# Nanobody loops against a Vibrio winged helix-turn-helix protein

The target is a winged helix-turn-helix domain-containing protein from Vibrio.

Target sequence: MSKVTQAKQVIEHVAKYGSINSIEAIRHYGITRLSAVVYSLKNTQHALKEGTRDGKFTVYVPDFDARLGALKAAQEVELRDAKTGADAARISAHYTALFMKVHQQMK

Starting nanobody, numbered sequentially along the chain: QVQLVESGGGLVQPGGSLRLSCAASRSISLLYRMGWYRQAPGKERESVASHYYDGSTNYADSVKGRFTISRDNAKNTVYLQMNSLKPEDTAVYYCTTEHKVLFEESWGQGTQVTVSS

Here is the predicted structure of the unmutated complex.
């Protein structure tokens, strides 16, 4: 199974259940190296961090600060590269929606 | 979301050449990968060629030596030069991207390439 497919499975699992641990990754998705998948999500809008242990297993949860930081950095690049005011407005609207989505996930 | 518009498909005889273009609606500087997939009738979609952020490329074995992918960041465009075309290359060719930060795939609508004698 490709790395992109495993990352999508982890993203969807965390979106649905709020967290993922190593046992769940193996049992549900056949992912034997969850930490490598988590590393591949670093600096993306899906960034994860280690959460509080449930006593037995490494648990990963959303890293909201990292997600917001990654989005802010990407917005700056896209606005810098924008060729027209209409493009800049479209880019700004898109990132506004993305920031709102992250804030809703924090609730 | 990056919108993608493919062009350059068509009908060509075996041994001929075509150049496919894929224009992106936004800066491609944040794209981890731009590439081409194809799907022939009754077959599964397959990766043809990929161009990565670091300049590296990857090709399906069936097209190595015949197809070349390239990128023009100033035009937000990726190209697929297809030489020595064979009937087996007949398919709908899709441009695809993966965004580095959004971690999202985008797909074009596809362009038909037909290789027939």
């Amino acid at each position: 199974m490709s790395k992109v497919t495993q990352a999508k499975q982890v993203i969807e699992h965390v979106a649905k259940y709020g967290s993922i641990n190593s046992i769940e990754a193996i049992r549900h998705y056949g992912i034997t190296r969850l930490s490598a998948v988590v590393y591949s999500l670093k600096n993306t809008q899906h960034a994860l961090k280690e959460g509080t242990r449930d006593g037995k297993f490494t648990v990963y949860v959303p890293d909201f600060d990292a997600r917001l930081g990654a989005l802010k950095a990407a917005q700056e690049v896209e606005l810098r590269d924008a060729k027209t005011g209409a493009d800049a407005a479209r880019i700004s609207a898109h990132y506004t929606a993305l920031f709102m989505k992250v804030h809703q996930q924090m609730k | 979301q990056v919108q993608l518009v493919e062009s350059g498909g068509g009908l060509v005889q075996p041994g001929g050449s075509l150049r496919l273009s894929c224009a992106a609606s936004r800066s491609i500087s944040l794209l981890y990968r731009m590439g081409w997939y194809r799907q022939a009738p009754g077959k599964e979609r397959e990766s043809v060629a990929s161009h990565y952020y670091d300049g590296s490329t990857n090709y399906a074995d069936s097209v190595k030596g015949r197809f070349t992918i390239s990128r023009d960041n100033a035009k937000n465009t990726v190209y697929l030069q297809m030489n020595s075309l064979k009937p087996e290359d007949t398919a709908v060719y899709y441009c695809t991207t993966e965004h580095k930060v959004l971690f999202e795939e985008s797909w074009g609508q596809g362009t038909q390439v037909t290789v027939s004698s």

Every structure and outcome here comes from a prediction model, and nothing was measured.

## The CDR1 and CDR3 loops

What does Arg26Lys/Ser29Ala, in the binder's CDR1, do to the starting design?

Result: The pair is predicted to diminish binding. Arg26 forms a salt bridge with target Glu78, rests on Ile91 and hydrogen-bonds to His94, while Ser29 hydrogen-bonds to target Asp81. Lysine keeps the charge without arginine's broad hydrogen-bonding head, and alanine has no hydroxyl. Either loss could matter, but the variant cannot be placed reliably on the target.

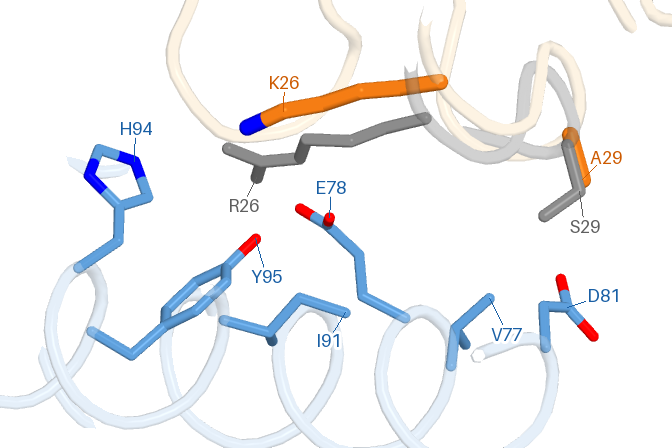
Arg26Lys/Ser29Ala, with old side chains gray, new ones orange and target residues, including Glu78, Asp81 and His94, blue. Here and below, any dashes link polar atoms that lie close in one sampled model; some don't hold up in repeat predictions, and the text doesn't count them.

How does Val101Ile, in CDR3, compare with the starting design?

Result: This variant is predicted to bind more weakly. Val101 makes a backbone-to-backbone hydrogen bond with target Gln45 and sits against Ala70 and Ala74. Isoleucine's extra carbon may crowd that spot, although its placement is too uncertain to tell.

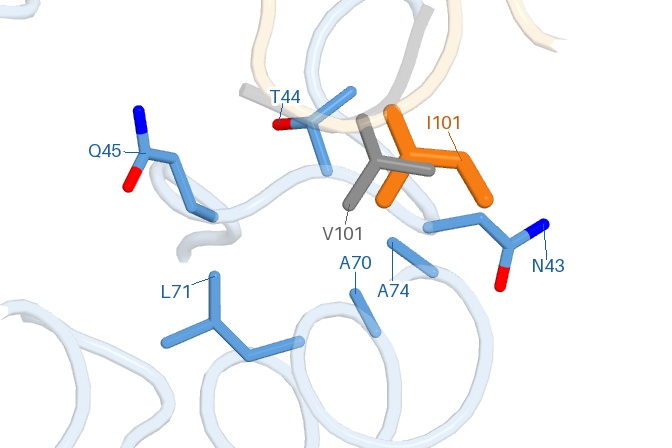
Val101Ile with target Gln45, Ala70 and Ala74.

What follows from Leu30Phe in CDR1?

Result: The mutation is computed to be favorable, and this variant becomes the best design so far. Leu30 lies on a helical patch formed by target Ala74, Val77 and Glu78, whereas Phe30 makes no lasting contact. Binder Leu31 now covers the patch, and Ser27 trades its bond to target Asp81 for one to Asp87. Arg26 loses its bond to target His94. The benefit may come from the loop's rearrangement, since the ring itself grips nothing.

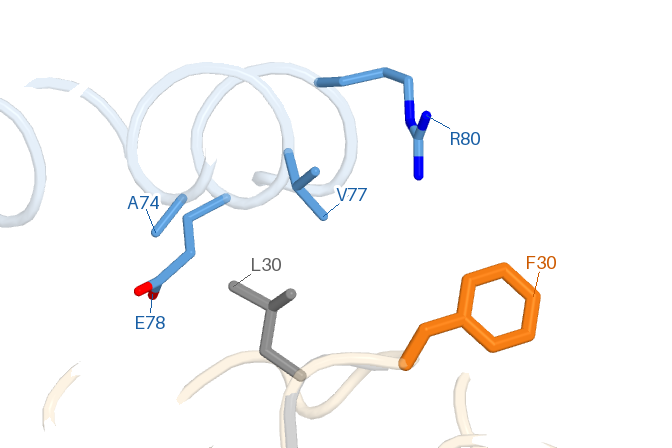
Leu30Phe with target Ala74, Val77 and Glu78.

With Phe30 in place, what is the effect of Phe30Leu/Leu31Tyr?

Result: Binding is predicted to diminish. The restored Leu30 reaches only target Val77, and Tyr31 touches Ala74 and Val77 but misses Glu78, which Leu31 reached. The bond from Ser27 to target Asp87 goes, as do the contacts of Val101 with target Thr44 and Glu105 with target Lys8. The patch may be covered less well when shared this way.

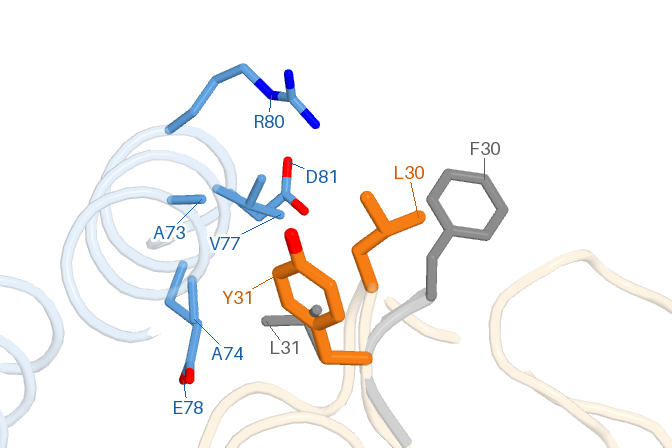
Phe30Leu/Leu31Tyr with target Ala74, Val77, Glu78 and Asp81.

How does the Phe30 design respond to Tyr32Asn/Leu102Asp, spanning CDR1 and CDR3?

Result: The combination is computed to be strongly unfavorable. Tyr32 only grazes target Glu78, but Leu102 nestles against target Gln45, Tyr95 and Leu98 and bonds to Gln45 through its backbone. No dependable binding arrangement emerges for the variant. Putting a charge in that largely nonpolar site is a plausible cause, though Tyr32Asn may contribute.

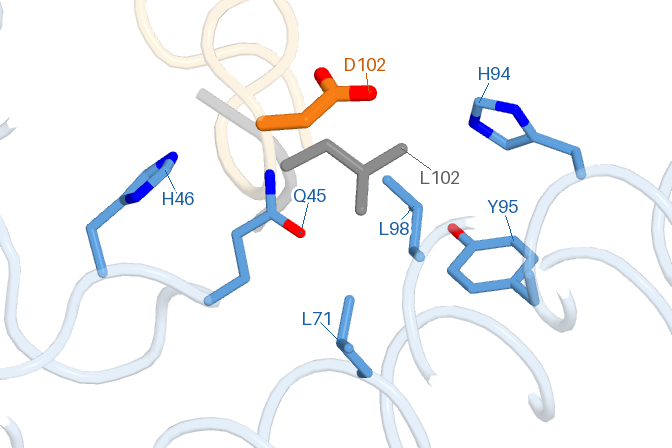
Leu102Asp with target Gln45, Tyr95 and Leu98.

What does Phe103Ile, in CDR3, do to the same design?

Result: It is predicted to boost binding, and Ile103 joins Phe30 in the best design so far. Phe103 contacts target Ala7, Ile11, Leu41 and His46, while the smaller isoleucine settles against Thr44 and His46 in the target's loop. Binder His99 gains a hydrogen bond to target Tyr95, and Glu105 leaves target Lys8. A compact hydrophobic side chain may let CDR3 seat itself better.

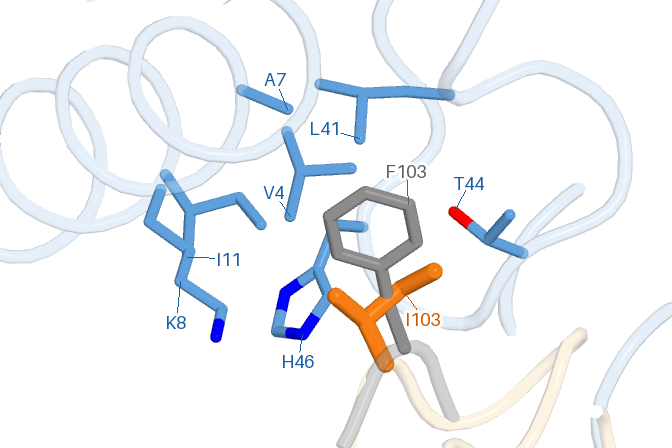
Phe103Ile with target Ala7, Ile11, Leu41, Thr44 and His46.

## Positions 26, 30 and 31 in CDR1

What happens when Leu31Ala is made in the Phe30, Ile103 design?

Result: The variant is predicted to bind far more weakly. Leu31 is the residue covering target Ala74, Val77 and Glu78 here. Alanine is probably too short to do so, and the model finds no convincing way to dock it.

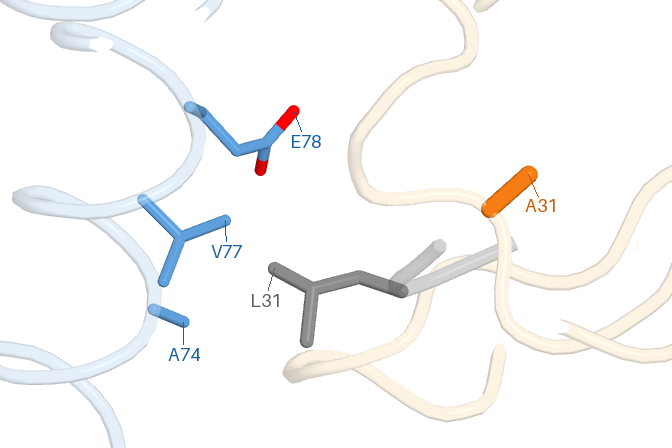
Leu31Ala, laid onto the earlier design's pose, with target Ala74, Val77 and Glu78.

How does that same design fare with Arg26His/Phe30Leu?

Result: The pair is predicted to boost binding greatly, making this the best design so far. His26 gives up arginine's salt bridge but fits against target Glu78, Arg90 and Ile91 and hydrogen-bonds to His94. Leu30 reclaims the Ala74, Val77 and Glu78 patch as Leu31 withdraws. Ser27 gains a backbone bond to target Glu78, and framework Gln3 meets target Arg90. A compact polar ring seems suited to these mixed charged and nonpolar neighbors, but the two mutations share the credit.

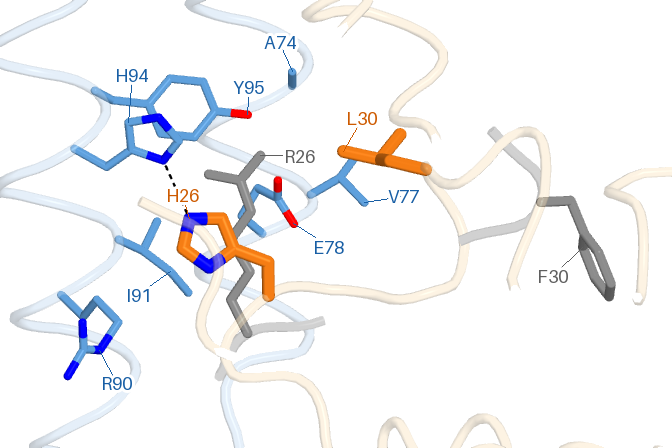
Arg26His/Phe30Leu, with the old binder laid onto the new pose, beside target Ala74, Val77, Glu78, Arg90, Ile91 and His94.

## CDR2 and position 29

Starting from the His26, Leu30, Ile103 design, what does Tyr53Asp do in CDR2?

Result: Predicted binding is essentially unchanged, and the mutation is not kept. Neither side chain stays in touch with the target, which probably explains why so different a residue is tolerated.

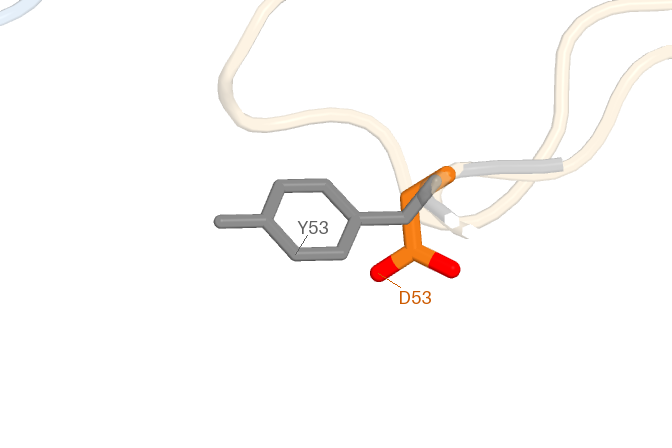
Tyr53Asp, with no target residue near enough to draw.

What is the effect of Ser29Thr in CDR1?

Result: This mutation is computed to be about neutral, so serine stays. Threonine also carries a hydroxyl and preserves the hydrogen bond to target Asp81. Its added methyl group seems to make little difference.

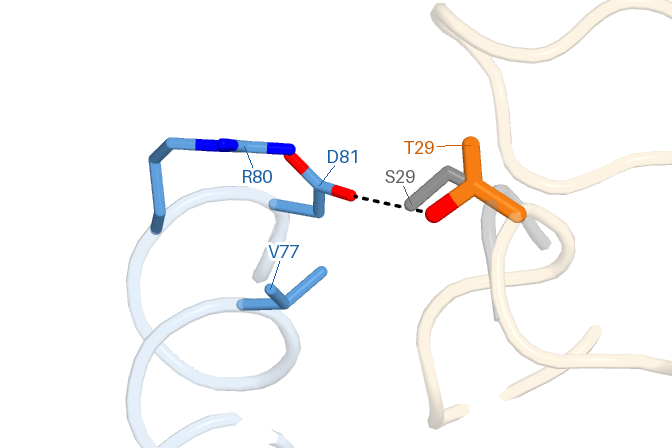
Ser29Thr with target Val77, Arg80 and Asp81.

How does Tyr52Ser, in CDR2, compare with the best design so far?

Result: It is computed to be strongly unfavorable. Neither residue holds a contact with the target, yet the binder shifts. His26 leaves target Glu78 and Ile91 and bonds to Arg90, Gln3 loses target Arg90, and Leu31 moves onto target Ala74 and Val77. The contacts do not explain why; Tyr52 may support the binder's own loops.

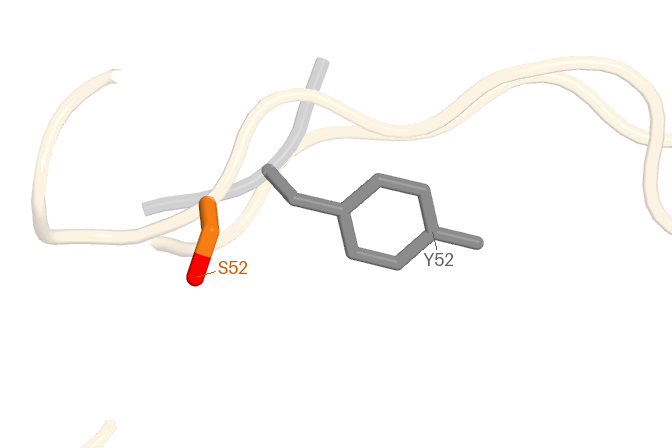
Tyr52Ser, with no target residue near enough to draw.

## Side chains across CDR1 and CDR3

What does Leu30Tyr/Leu102Met do to the best design so far?

Result: A large drop in binding is predicted. Met102 keeps leucine's backbone bonds to target Gln45 and His46 and its side-chain contacts, and also reaches His94. Tyr30, like Phe30 earlier, leaves the helical patch to Leu31. The binder moves, pulling His26 off target Glu78 and Ile91 and Gln3 off Arg90. This suggests that a ring at 30 fits poorly with the His26 arrangement, though neither mutation is tested alone.

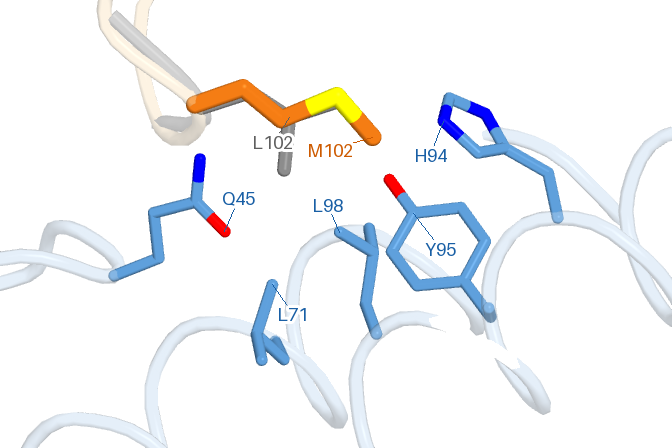
Leu102Met with target Gln45, His94, Tyr95 and Leu98.

What about Ser27Asp/Lys100Ile, one mutation in each loop?

Result: This variant is predicted to bind much more weakly. Ser27 hydrogen-bonds to target Asp81 and, through its backbone, to Glu78. Asp27 instead brings a negative charge close to Asp81, and the complex rearranges, again taking His26 off target Glu78 and Ile91. Position 100 merely brushes target Thr44 with either side chain, so repulsion at 27 is the likelier explanation.

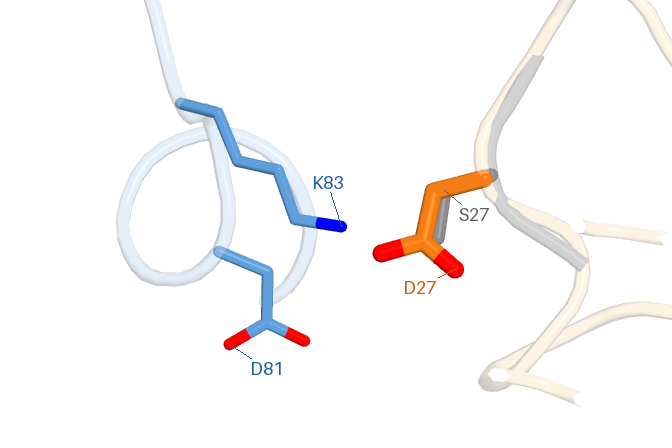
Ser27Asp, with the old binder laid onto the new pose, beside target Asp81 and Lys83.

What does Leu31Ala do in the His26, Leu30, Ile103 design?

Result: Little change in binding is predicted, and Leu31 is retained. Neither leucine nor alanine at 31 engages the target here, while Val101 picks up target Thr44. The same mutation was computed to be very costly beside Phe30, so position 31 appears to matter when it is the one covering the patch.

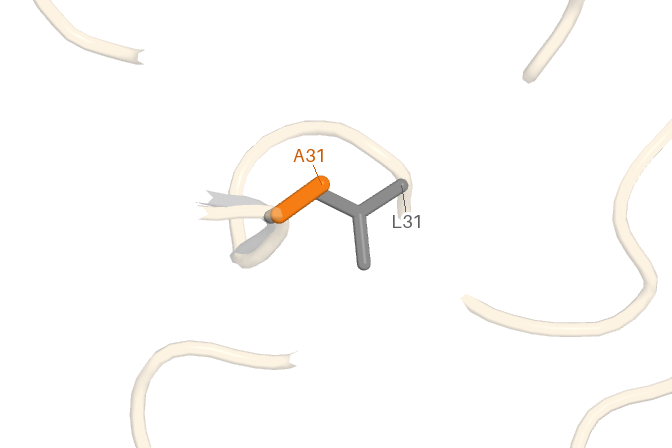
Leu31Ala, with no target residue near enough to draw.

How does the best design so far respond to Leu30Ser/Ile103Phe?

Result: Together they are predicted to diminish binding sharply, and the variant's position on the target is unresolved. Small, polar serine is a poor substitute for leucine on the Ala74, Val77 and Glu78 patch. Phenylalanine undoes an earlier favorable mutation, replacing an isoleucine that now touches target Ile11, Thr44 and His46. Both may contribute.

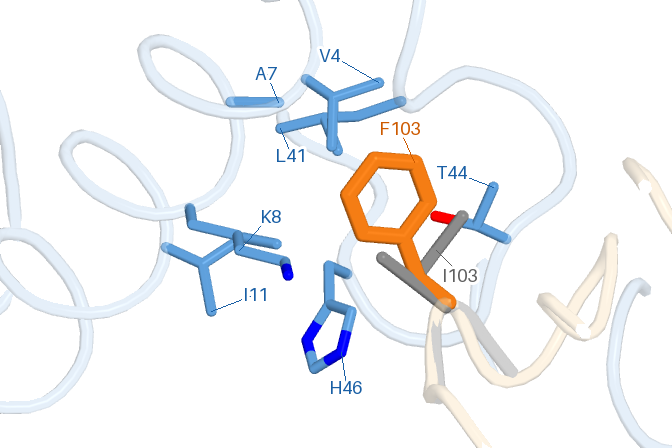
Ile103Phe with target Ile11, Thr44 and His46.

What follows from Ser27Lys/Val101Gln?

Result: The pair is computed to be highly unfavorable, with no trustworthy model of the complex. Lysine might seem a match for target Glu78 and Asp81, but it is much longer than the serine that fits against them. Glutamine puts a larger, polar group where valine meets target Ala70 and Ala74. Crowding at either site is possible.

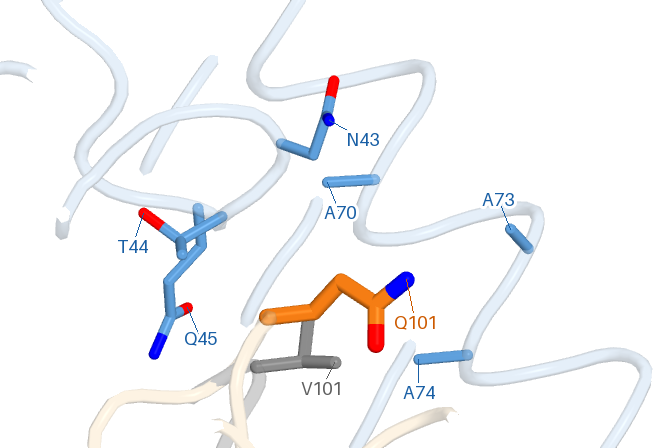
Val101Gln with target Gln45, Ala70 and Ala74.

What is the outcome of Ser29Ala/Ile103Pro?

Result: Far weaker binding is predicted, and the model cannot settle on a placement. Alanine removes the hydroxyl that bonds to target Asp81. Proline replaces the isoleucine lying against target Ile11, Thr44 and His46, and may distort the backbone beside Leu102, which bonds to the target's loop. The two effects cannot be separated.

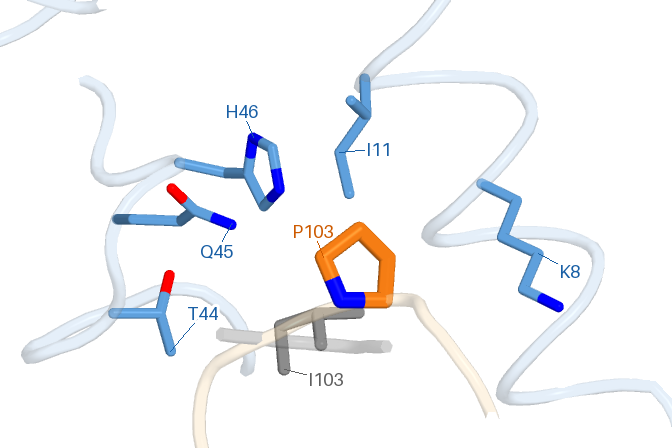
Ile103Pro, laid onto the earlier design's pose, with target Ile11, Thr44 and His46.

How does Leu30Pro/Lys100Arg compare with the best design so far?

Result: It is predicted to diminish binding substantially. Pro30 touches target Val77 and Asp81 but gives up Ala74 and Glu78. As the binder slides, Leu31 moves onto target Ala74 and Val77, and His26 loses target Glu78 and Ile91. Arg100, like lysine, only skims target Thr44, so proline's short, rigid ring is the more probable cause.

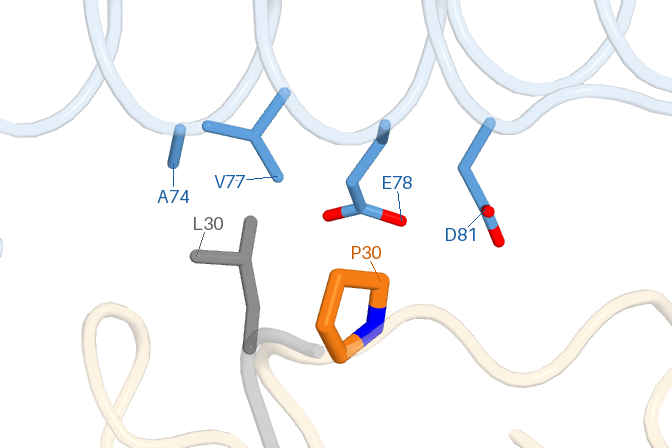
Leu30Pro with target Ala74, Val77, Glu78 and Asp81.

## The whole interface

The best design overall differs from the start by Arg26His/Phe103Ile, with position 30 back to leucine. It is predicted to bind far more tightly than the starting design, and its interface is modelled with confidence.

Final sequence: QVQLVESGGGLVQPGGSLRLSCAASHSISLLYRMGWYRQAPGKERESVASHYYDGSTNYADSVKGRFTISRDNAKNTVYLQMNSLKPEDTAVYYCTTEHKVLIEESWGQGTQVTVSS

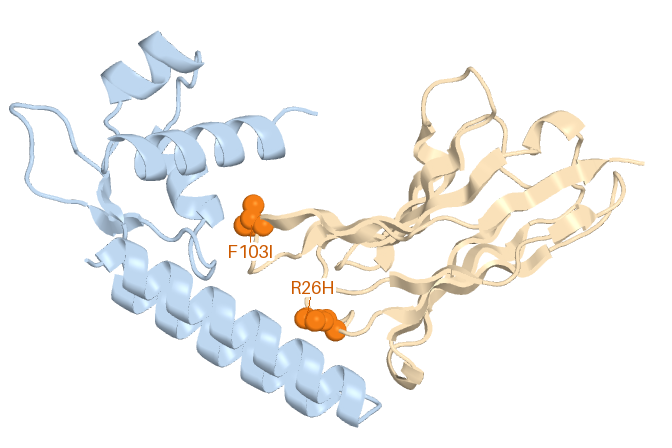
The final complex, with the target pale blue, the binder pale orange and the side chains that differ from the start as orange spheres.

In CDR1, the predictions favor histidine at 26, reaching target Glu78, Arg90, Ile91 and His94, together with leucine at 30 on target Ala74, Val77 and Glu78. That patch appears to need a leucine-like side chain, supplied by 31 when 30 turns away. Target Asp81 is well served by small hydroxyl-bearing residues: serine at 27 and serine or threonine at 29.

In CDR3, they favor compact hydrophobic side chains: valine at 101 against target Ala70 and Ala74, leucine at 102 against Tyr95 and Leu98, and isoleucine at 103 against Ile11, Thr44 and His46. The backbone of this stretch should stay free to bond with target Gln45 and His46.

The predictions argue against enlarging Val101, or replacing Tyr52 with serine despite its lack of target contacts. Less certainly, because these come from paired mutations, they discourage a charge at 27 or 102, alanine at 29, proline at 30 or 103, and serine or tyrosine at 30. Position 53 tolerates aspartate, and 31 tolerates alanine when Leu30 covers the patch.